Edits to a minibinder against the AbiEi family antitoxin domain-containing protein

The target is the type IV toxin-antitoxin system AbiEi family antitoxin domain-containing protein from Phascolarctobacterium faecium; the sequence shown may be one domain of it.

Target sequence: MDEPISEAAQVSQLFPDGVLCMYTALFYYRYSDRTPLEWNIAVDRDTSKSRFKLDHPFVRPYYMKKEFLTFGVTTADYGDCTMQIFDRDRLICECVFCENKMDRETYNKAIQSYVADTQKNVPKLLEYAQKRRVLKKVTDRIGVWL

Starting binder, 79 residues: DDDYDEEEFYILLALYLRFLARFIRIMKQAKKGPGPGPGPKSGEEQRAFVKQFRRMYPYFLRQLPKFLKKRAKKKRKKQ

Here is the predicted structure of the unmutated complex.
């Protein structure tokens, strides 16, 4: 009996060491209402680009140093599988890091949603921003609202 | 520790002082009891802020020795 596995399970099997980020993570935390068209996955910058030549599921890699994949990581529950995902505080640091490449409306909504989110952890935000070397940017962009 | 950014410490200090000032205002309002101040914009918002402020103290304490170590090194290498 052939039973199809979910897209989440397929992505989990294809990229076990990847970390969900950007628009995928924003949607997961409800910081964005837009369902992403492709899975946004942070991977080690040494990962072969050929792994992302897929007809399905659609995946968009975000390459970074391996050391940046080791903090601010938690699990996302998709029912039939779990995947690594950046937590709320680390996700915002990544958005600030990538602010010039993000859709402006989605970026602004993400910041507004985070500021209002009582589950945010400001010390973790600041610690991750230091490690990601975006502390000044983060405090300039959202410090007044904290 | 040897690469601690002194500018980052001052950024964190400024943010911590803003948190402290807001905490003091909350405590002053509580001492006065019910008065003509704005209604609670949200007691939930104030409680959430106090929770974040309590977390900020140990985080800031972890920055202080790194800053002091960096300044001590700078004094010894005075040119």
């Amino acid at each position: 009996m052939d039973e199809p596995i979910s897209e989440a399970a397929q992505v989990s099997q294809l990229f076990p060491d990847g970390v969900l980020c950007m628009y995928t993570a924003l949607f997961y935390y409800r910081y964005s209402d837009r369902t992403p068209l492709e899975w946004n996955i942070a991977v080690d910058r040494d990962t072969s680009k050929s792994r992302f030549k897929l007809d399905h599921p659609f995946v968009r890699p975000y390459y970074m140093k391996k050391e940046f994949l080791t903090f601010g990581v938690t699990t996302a529950d998709y029912g039939d599988c779990t995947m690594q995902i950046f937590d709320r505080d680390r996700l915002i640091c990544e958005c600030v890091f990538c602010e010039n490449k993000m859709d402006r409306e989605t970026y602004n909504k993400a910041i507004q949603s985070y500021v209002a989110d009582t589950q945010k952890n400001v010390p973790k935000l600041l610690e991750y921003a230091q490690k990601r070397r975006v502390l000044k940017k983060v405090t300039d962009r959202i410090g007044v609202w904290l | 520790d040897d690469d601690y950014d002194e500018e980052e410490f001052y950024i964190l200090l400024a943010l911590y002082l803003r948190f402290l000032a807001r905490f003091i205002r909350i405590m002053k309002q509580a001492k006065k009891g019910p008065g003509p101040g704005p209604g609670p914009k949200s007691g939930e918002e104030q409680r959430a802020f106090v929770k974040q402020f309590r977390r900020m103290y140990p985080y800031f304490l972890r920055q202080l020795p790194k800053f002091l170590k960096k300044r001590a090194k700078k004094k010894r290498k005075k040119q």

Every structure and every outcome below comes from a structure prediction model, and no binding has been measured.

The first mutant changes tyrosine 59 to phenylalanine, in helix 2 of the binder. The edit is predicted to be helpful, and the mutant replaces the starting design as the best design so far. Tyr59 lies against the target's Pro123, Leu126 and Glu127 and hydrogen-bonds to the target's Gln130. Phe59 keeps the three packing contacts and gives up the hydrogen bond. A likely reason is that the ring matters more here than the hydroxyl, which may be costly to bury in a largely greasy spot.

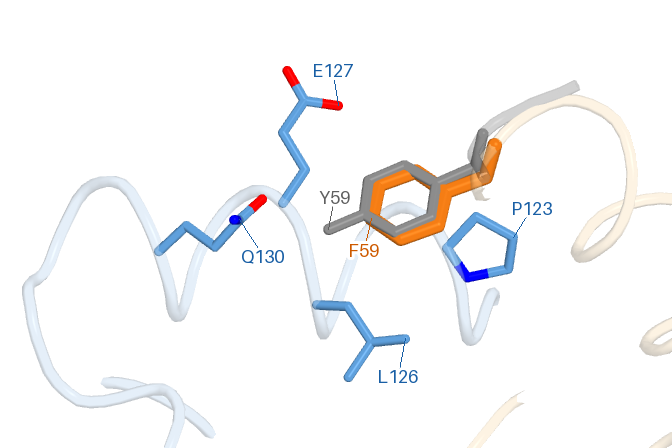
Tyrosine 59 to phenylalanine, with the old side chain in gray, the new one in orange and the target's Pro123, Leu126, Glu127 and Gln130 in blue. Here and below, any dashes link polar atoms that lie close in one sampled model; the discussion ignores those that don't recur across predictions.

The next mutant, built on Phe59, changes phenylalanine 49 to methionine, also in helix 2. It comes out behind in the prediction, so the best design so far stays as it was. Phe49 has only a marginal contact with the target's Leu146, and Met49 has no lasting one. Elsewhere, the binder's Phe19 loses its packing on Leu146, and Gln52 loses its hydrogen bonds to the backbone of the target's Lys120 and Val122. Losing the bulk of the ring may loosen this end of the interface, though such a small direct contact does not fully explain the wider losses.

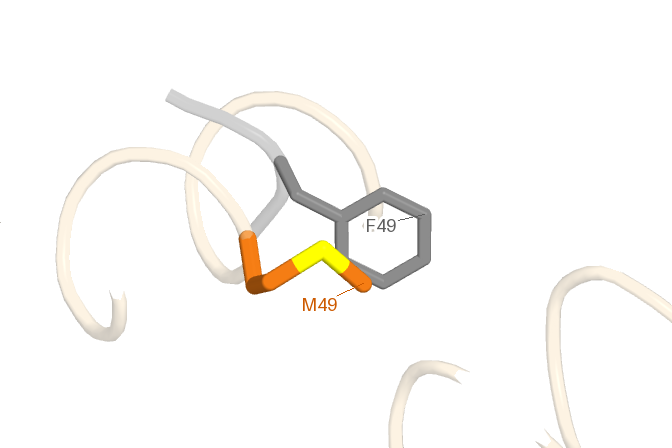
Phenylalanine 49 to methionine, with the old binder laid onto the new pose and no target residue close enough to be drawn.

In helix 1, leucine 12 is changed to methionine. The edit is predicted to be damaging, and the best design so far is kept. Leu12 packs on the target's Leu126 and Leu135. Met12 still reaches Leu135 but trades Leu126 for Gln130, a polar residue. Both side chains are hydrophobic, so the likely difference is shape: the longer, unbranched methionine seems to fill the space between the two target leucines less well.

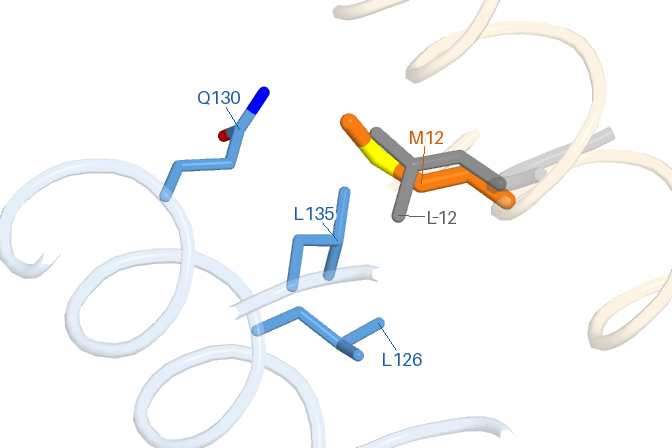
Leucine 12 to methionine, with the target's Leu126, Gln130 and Leu135.

Glutamine 29 to glutamate, at the far end of helix 1, adds a negative charge. It is predicted to be harmless, about level with the best design so far, and is not carried forward. Neither side chain has a steady contact with the target, which probably explains why the charge matters so little.

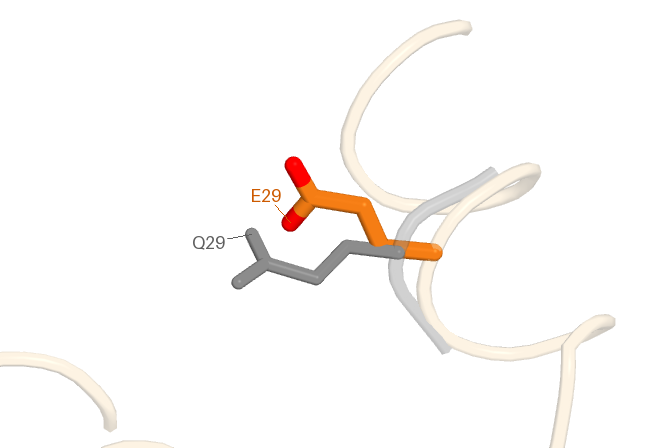
Glutamine 29 to glutamate, with no target residue close enough to be drawn.

Phenylalanine 19 to arginine puts a long, charged side chain in helix 1. The edit is predicted to be very harmful, and the best design so far stands. Phe19 packs on the target's Leu146; with Arg19, the model cannot settle on a reliable placement, so no new contacts can be read. A positive charge is probably a poor partner for a hydrophobic leucine.

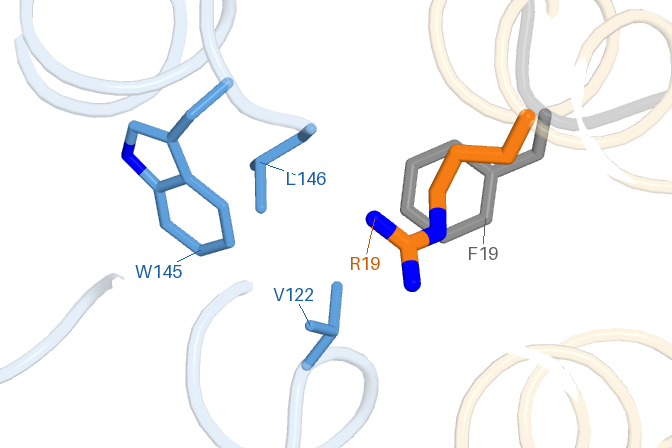
Phenylalanine 19 to arginine, with the target's Val122, Trp145 and Leu146.

The same position is tried with phenylalanine 19 to serine. This mutant falls far behind in the prediction and is not kept. Ser19 only grazes the target's Leu146. The binder's Tyr4 gains packing on the target's Gln130 and Leu135, while Glu8 loses its hydrogen bond to Gln130. Serine is small and polar, so it probably leaves the space beside Leu146 poorly filled, and the new Tyr4 contacts do not make up for it.

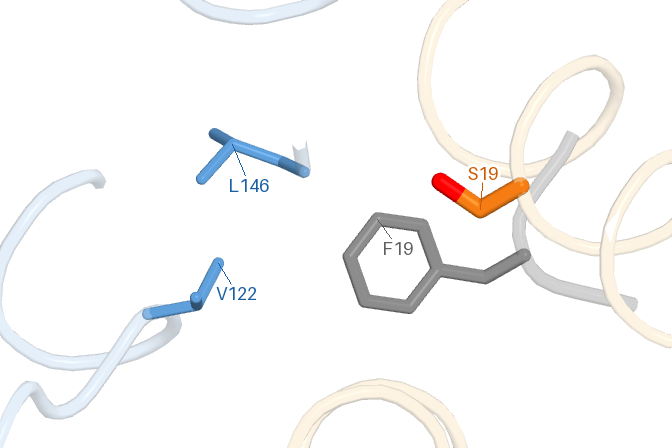
Phenylalanine 19 to serine, with the target's Val122 and Leu146.

Back in helix 2, phenylalanine 59 is changed to isoleucine. The effect is predicted to be strongly damaging, and Phe59 stays. Its packing on the target's Pro123, Leu126 and Glu127 can no longer be relied on, because the mutant's pose is uncertain. Isoleucine is just as hydrophobic in character but has no ring, which suggests that greasiness alone is not enough here.

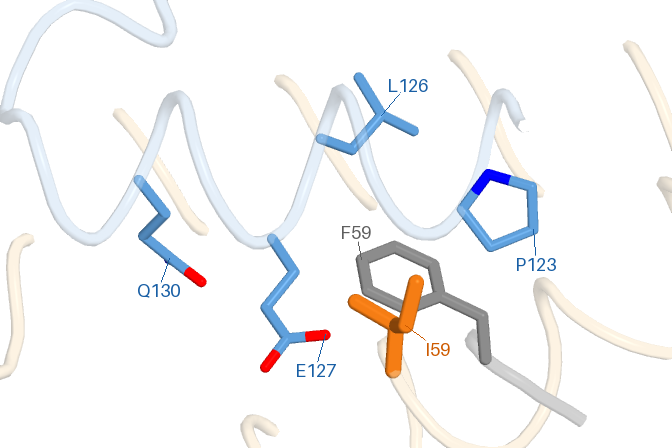
Phenylalanine 59 to isoleucine, with the target's Pro123, Leu126, Glu127 and Gln130.

A double mutant pairs phenylalanine 49 to tryptophan with phenylalanine 59 to isoleucine. It is predicted to be far worse than the best design so far, which is unchanged. Neither new side chain has a dependable position against the target. Isoleucine 59 does similar harm alone, so the result says little about tryptophan 49, except that it does not rescue the pair.

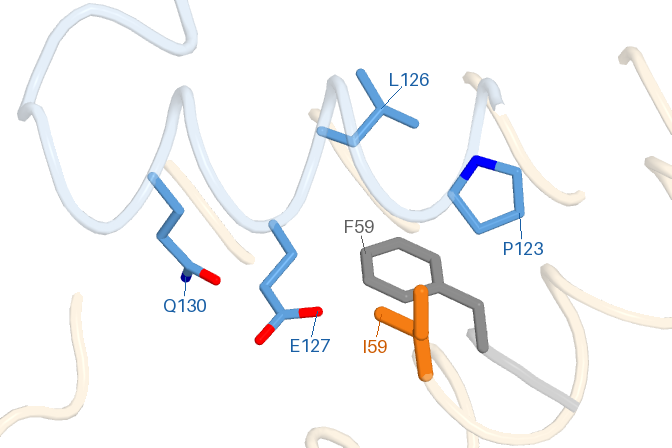
Phenylalanine 59 to isoleucine in the double mutant, with the target's Pro123, Leu126, Glu127 and Gln130.

Phenylalanine 59 to glutamine swaps the ring for a polar chain. It, too, comes out far behind in the prediction, and Phe59 is retained. The model gives no trustworthy placement from which to read contacts with the target. Glutamine could in principle hydrogen-bond, but it lacks both the ring and the hydrophobic surface that Phe59 offers to Pro123 and Leu126.

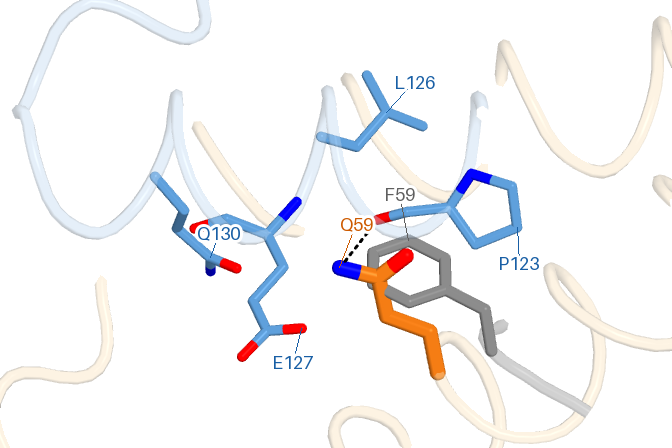
Phenylalanine 59 to glutamine, with the target's Pro123, Leu126, Glu127 and Gln130.

Another double mutant combines phenylalanine 19 to tyrosine in helix 1 with arginine 55 to serine in helix 2. Together the edits are predicted to be severely harmful, and neither is kept. In the best design so far, Phe19 packs on the target's Leu146 and Arg55 on Asn121 and Pro123; in the mutant, both positions lose a reliable pose. Serine is much shorter than arginine and tyrosine adds a polar group, but either edit, or both, could be responsible.

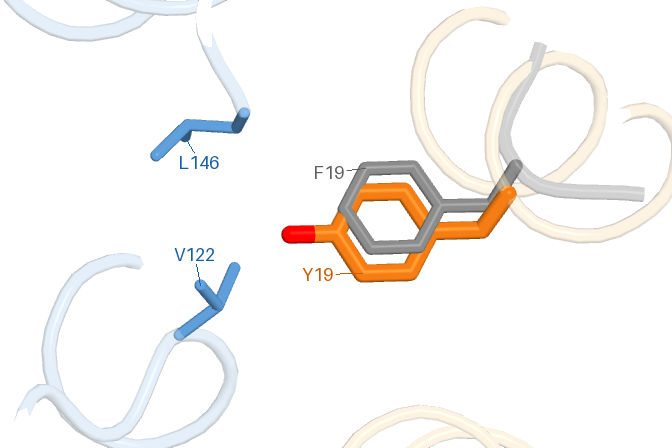
Phenylalanine 19 to tyrosine in the double mutant, with the target's Val122 and Leu146.

Phenylalanine 19 to methionine keeps the position hydrophobic without a ring. It comes out ahead in the prediction, so Met19 joins Phe59 in the best design so far. The direct contact actually weakens: Met19 only brushes the target's Leu146. Elsewhere, Tyr4 gains packing on the target's Gln130 and Leu135, and Gln52 on Lys120, while Met56 loses Pro123. A flexible, hydrophobic side chain may let the helices settle better, but the contacts at position 19 do not themselves explain the gain.

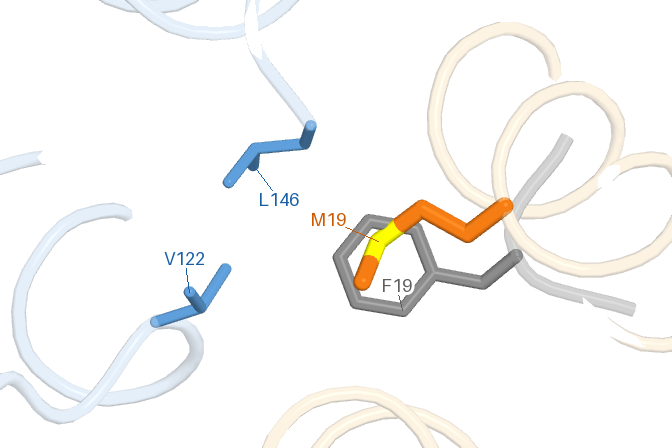
Phenylalanine 19 to methionine, with the target's Val122 and Leu146.

On this new background, a double mutant changes glutamate 8 to aspartate in helix 1 and glutamate 44 to lysine in helix 2. The pair is predicted to be tolerated, roughly equal to the best design so far, and is not adopted. Asp8 keeps both the hydrogen bond to the target's Gln130 and the packing on Leu135, as might be expected of a shorter side chain with the same charge. Position 44 has no steady contact before or after. Met56 regains Pro123, while Tyr4 loses Gln130 and Leu135, and Arg18 loses a hydrogen bond to the backbone of Val144.

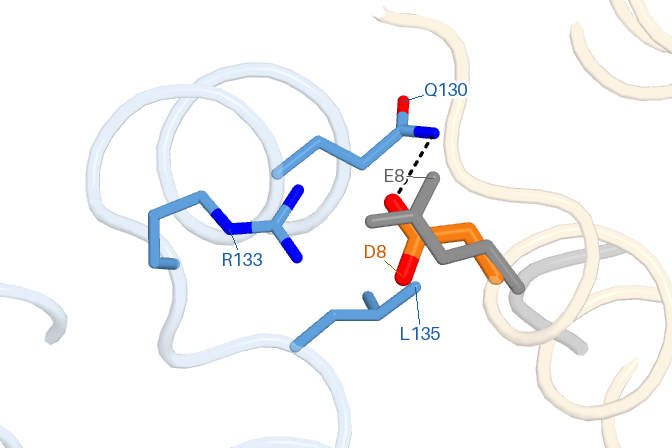
Glutamate 8 to aspartate in the double mutant, with the target's Gln130, Arg133 and Leu135.

Glutamine 52 to asparagine shortens a side chain in helix 2. It makes no clear difference in the prediction, and the best design so far remains in place. Asn52 still hydrogen-bonds to the backbone of the target's Lys120 and Val122 and packs on Val122, but no longer on Lys120. New packing appears from the binder's Leu15 to Gly143, and from Glu44 and Ala48 to Thr118. Asparagine carries the same amide group, which probably explains why the hydrogen bonds survive.

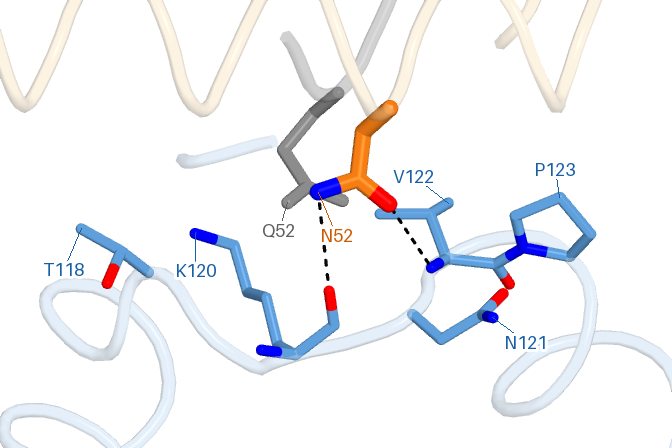
Glutamine 52 to asparagine, with the target's Thr118, Lys120, Asn121, Val122 and Pro123.

Next, arginine 18 to methionine in helix 1 is combined with glutamine 52 to glutamate in helix 2. The double mutant is predicted to be far worse and is set aside. Arg18 hydrogen-bonds to the backbone of the target's Gly143 and Val144 and packs on Val144; Met18 merely skims Gly143. Glu52 keeps its hydrogen bond to the Val122 backbone but loses the one to Lys120. Methionine cannot replace arginine's hydrogen bonds, which may account for part of the drop, but the two edits cannot be separated.

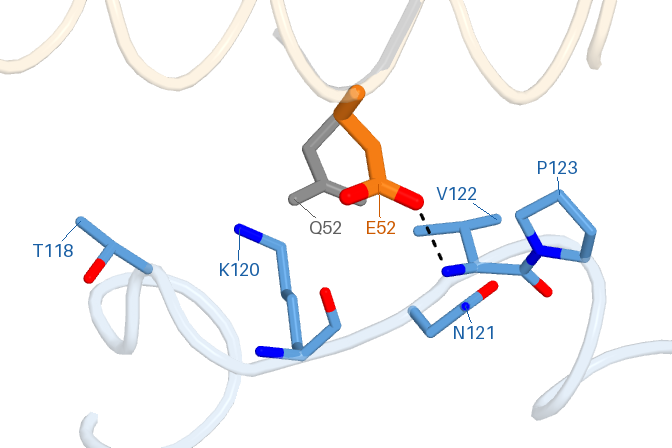
Glutamine 52 to glutamate in the double mutant, with the target's Thr118, Lys120, Asn121, Val122 and Pro123.

Glutamine 52 to tryptophan brings a large aromatic ring to the same position. The edit is predicted to be highly damaging, and Gln52 stays. The model loses confidence in how the binder sits, so the hydrogen bonds to the target's Lys120 and Val122 backbone cannot be counted on. Tryptophan is probably too bulky here, and it lacks the amide that glutamine and asparagine share.

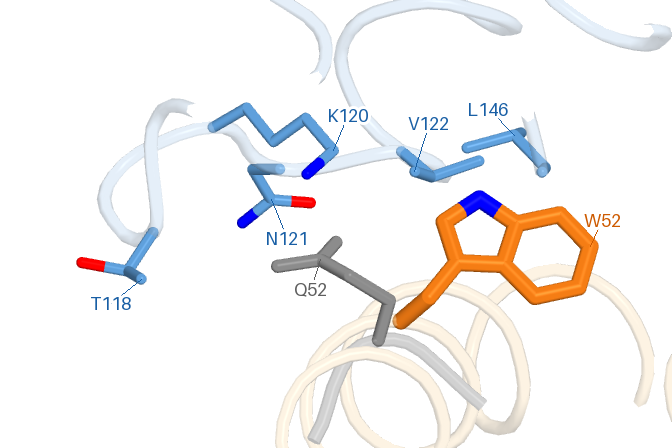
Glutamine 52 to tryptophan, with the mutant laid onto the earlier design's pose and the target's Thr118, Lys120, Asn121, Val122 and Leu146.

Arginine 22 to lysine, in helix 1, preserves the positive charge. It is predicted to be neutral, and the best design so far does not change. Arg22 hydrogen-bonds to the backbone of the target's Leu146, whereas Lys22 has only slight contact there; Arg18 also loses its hydrogen bond to the Val144 backbone. The shared charge may help, but the contacts alone would suggest a larger cost than the prediction shows.

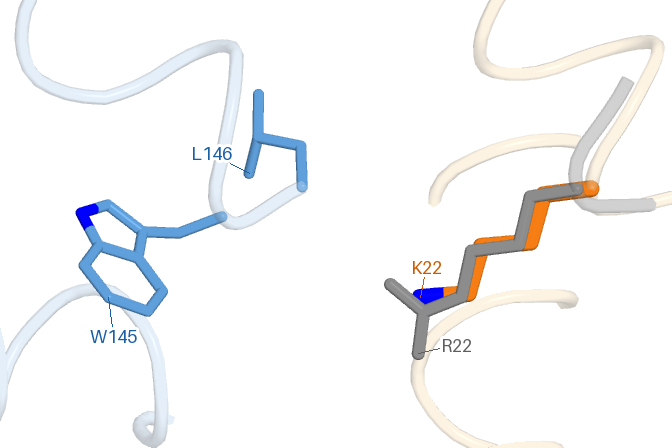
Arginine 22 to lysine, with the target's Trp145 and Leu146.

A further double mutant joins glutamate 8 to aspartate with glutamine 52 to asparagine. The combination is predicted to be advantageous, and both edits enter the best design so far alongside Met19 and Phe59. Asp8 and Asn52 keep their hydrogen bonds to the target, though Asn52 gives up packing on Lys120. Leu15 gains Leu146, and Glu44 and Ala48 gain Thr118; Tyr4 loses Gln130 and Leu135, and Arg55 loses a hydrogen bond to the Lys120 backbone. Asparagine 52 alone is about neutral, so the gain belongs to the pair. The shorter side chains may allow a closer fit, but that remains a guess.

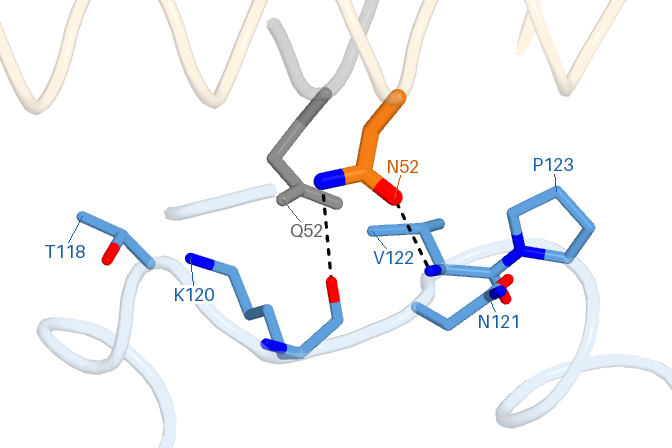
Glutamine 52 to asparagine in the double mutant, with the target's Thr118, Lys120, Asn121, Val122 and Pro123.

The next double mutant changes isoleucine 11 to alanine in helix 1 and asparagine 52 to leucine in helix 2. It is predicted to be far worse, and the best design so far is untouched. Ile11 packs on the target's Leu135, Lys136 and Thr139, and Asn52 hydrogen-bonds to the backbone of Lys120 and Val122; neither replacement is placed with confidence. Alanine offers less surface and leucine cannot form the side-chain hydrogen bonds, but the share of each in the loss is unknown.

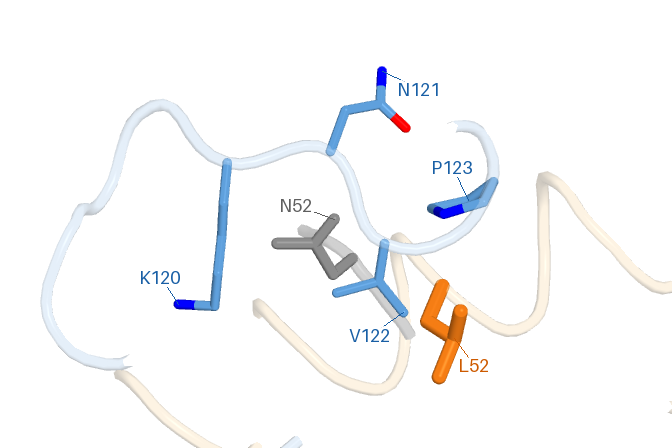
Asparagine 52 to leucine in the double mutant, with the target's Lys120, Asn121, Val122 and Pro123.

The overall best design therefore carries aspartate 8, methionine 19, asparagine 52 and phenylalanine 59, and is predicted to be far better than the starting design.

Final binder: DDDYDEEDFYILLALYLRMLARFIRIMKQAKKGPGPGPGPKSGEEQRAFVKNFRRMYPFFLRQLPKFLKKRAKKKRKKQ

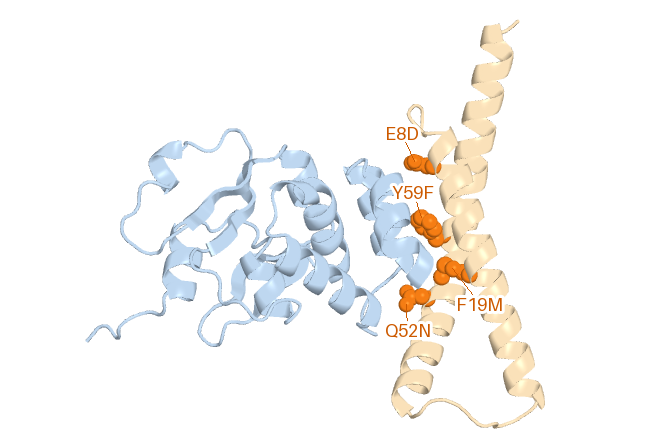
The whole final complex, with the target in pale blue, the binder in pale orange and the side chains that differ from the start as orange spheres.

Taken together, the predictions favor a binder whose two helices offer this target hydrophobic side chains, with hydrogen-bonding groups at a few set places. Position 59 carries much of the interface and calls for an aromatic ring against Pro123, Leu126 and Glu127: phenylalanine is preferred to tyrosine, and isoleucine and glutamine are best avoided. Leucine suits position 12, between Leu126 and Leu135, better than methionine. Position 19, near Leu146, favors methionine, then phenylalanine, over arginine or serine; tyrosine is doubtful, having been tried only alongside another edit. Phenylalanine at 49 is preferred to methionine.

Position 52 wants a modest amide side chain, glutamine or asparagine, to reach the backbone of Lys120 and Val122. Tryptophan is to be avoided there, while glutamate and leucine are suspect, each seen only in a pair. An acid at position 8 serves Gln130, and aspartate does so as well as glutamate. Arg18, Ile11 and Arg55 also make contacts worth keeping, though each was changed only together with another residue, so their individual weight is unsettled. Positions with little or no contact, such as 29, appear freer to change.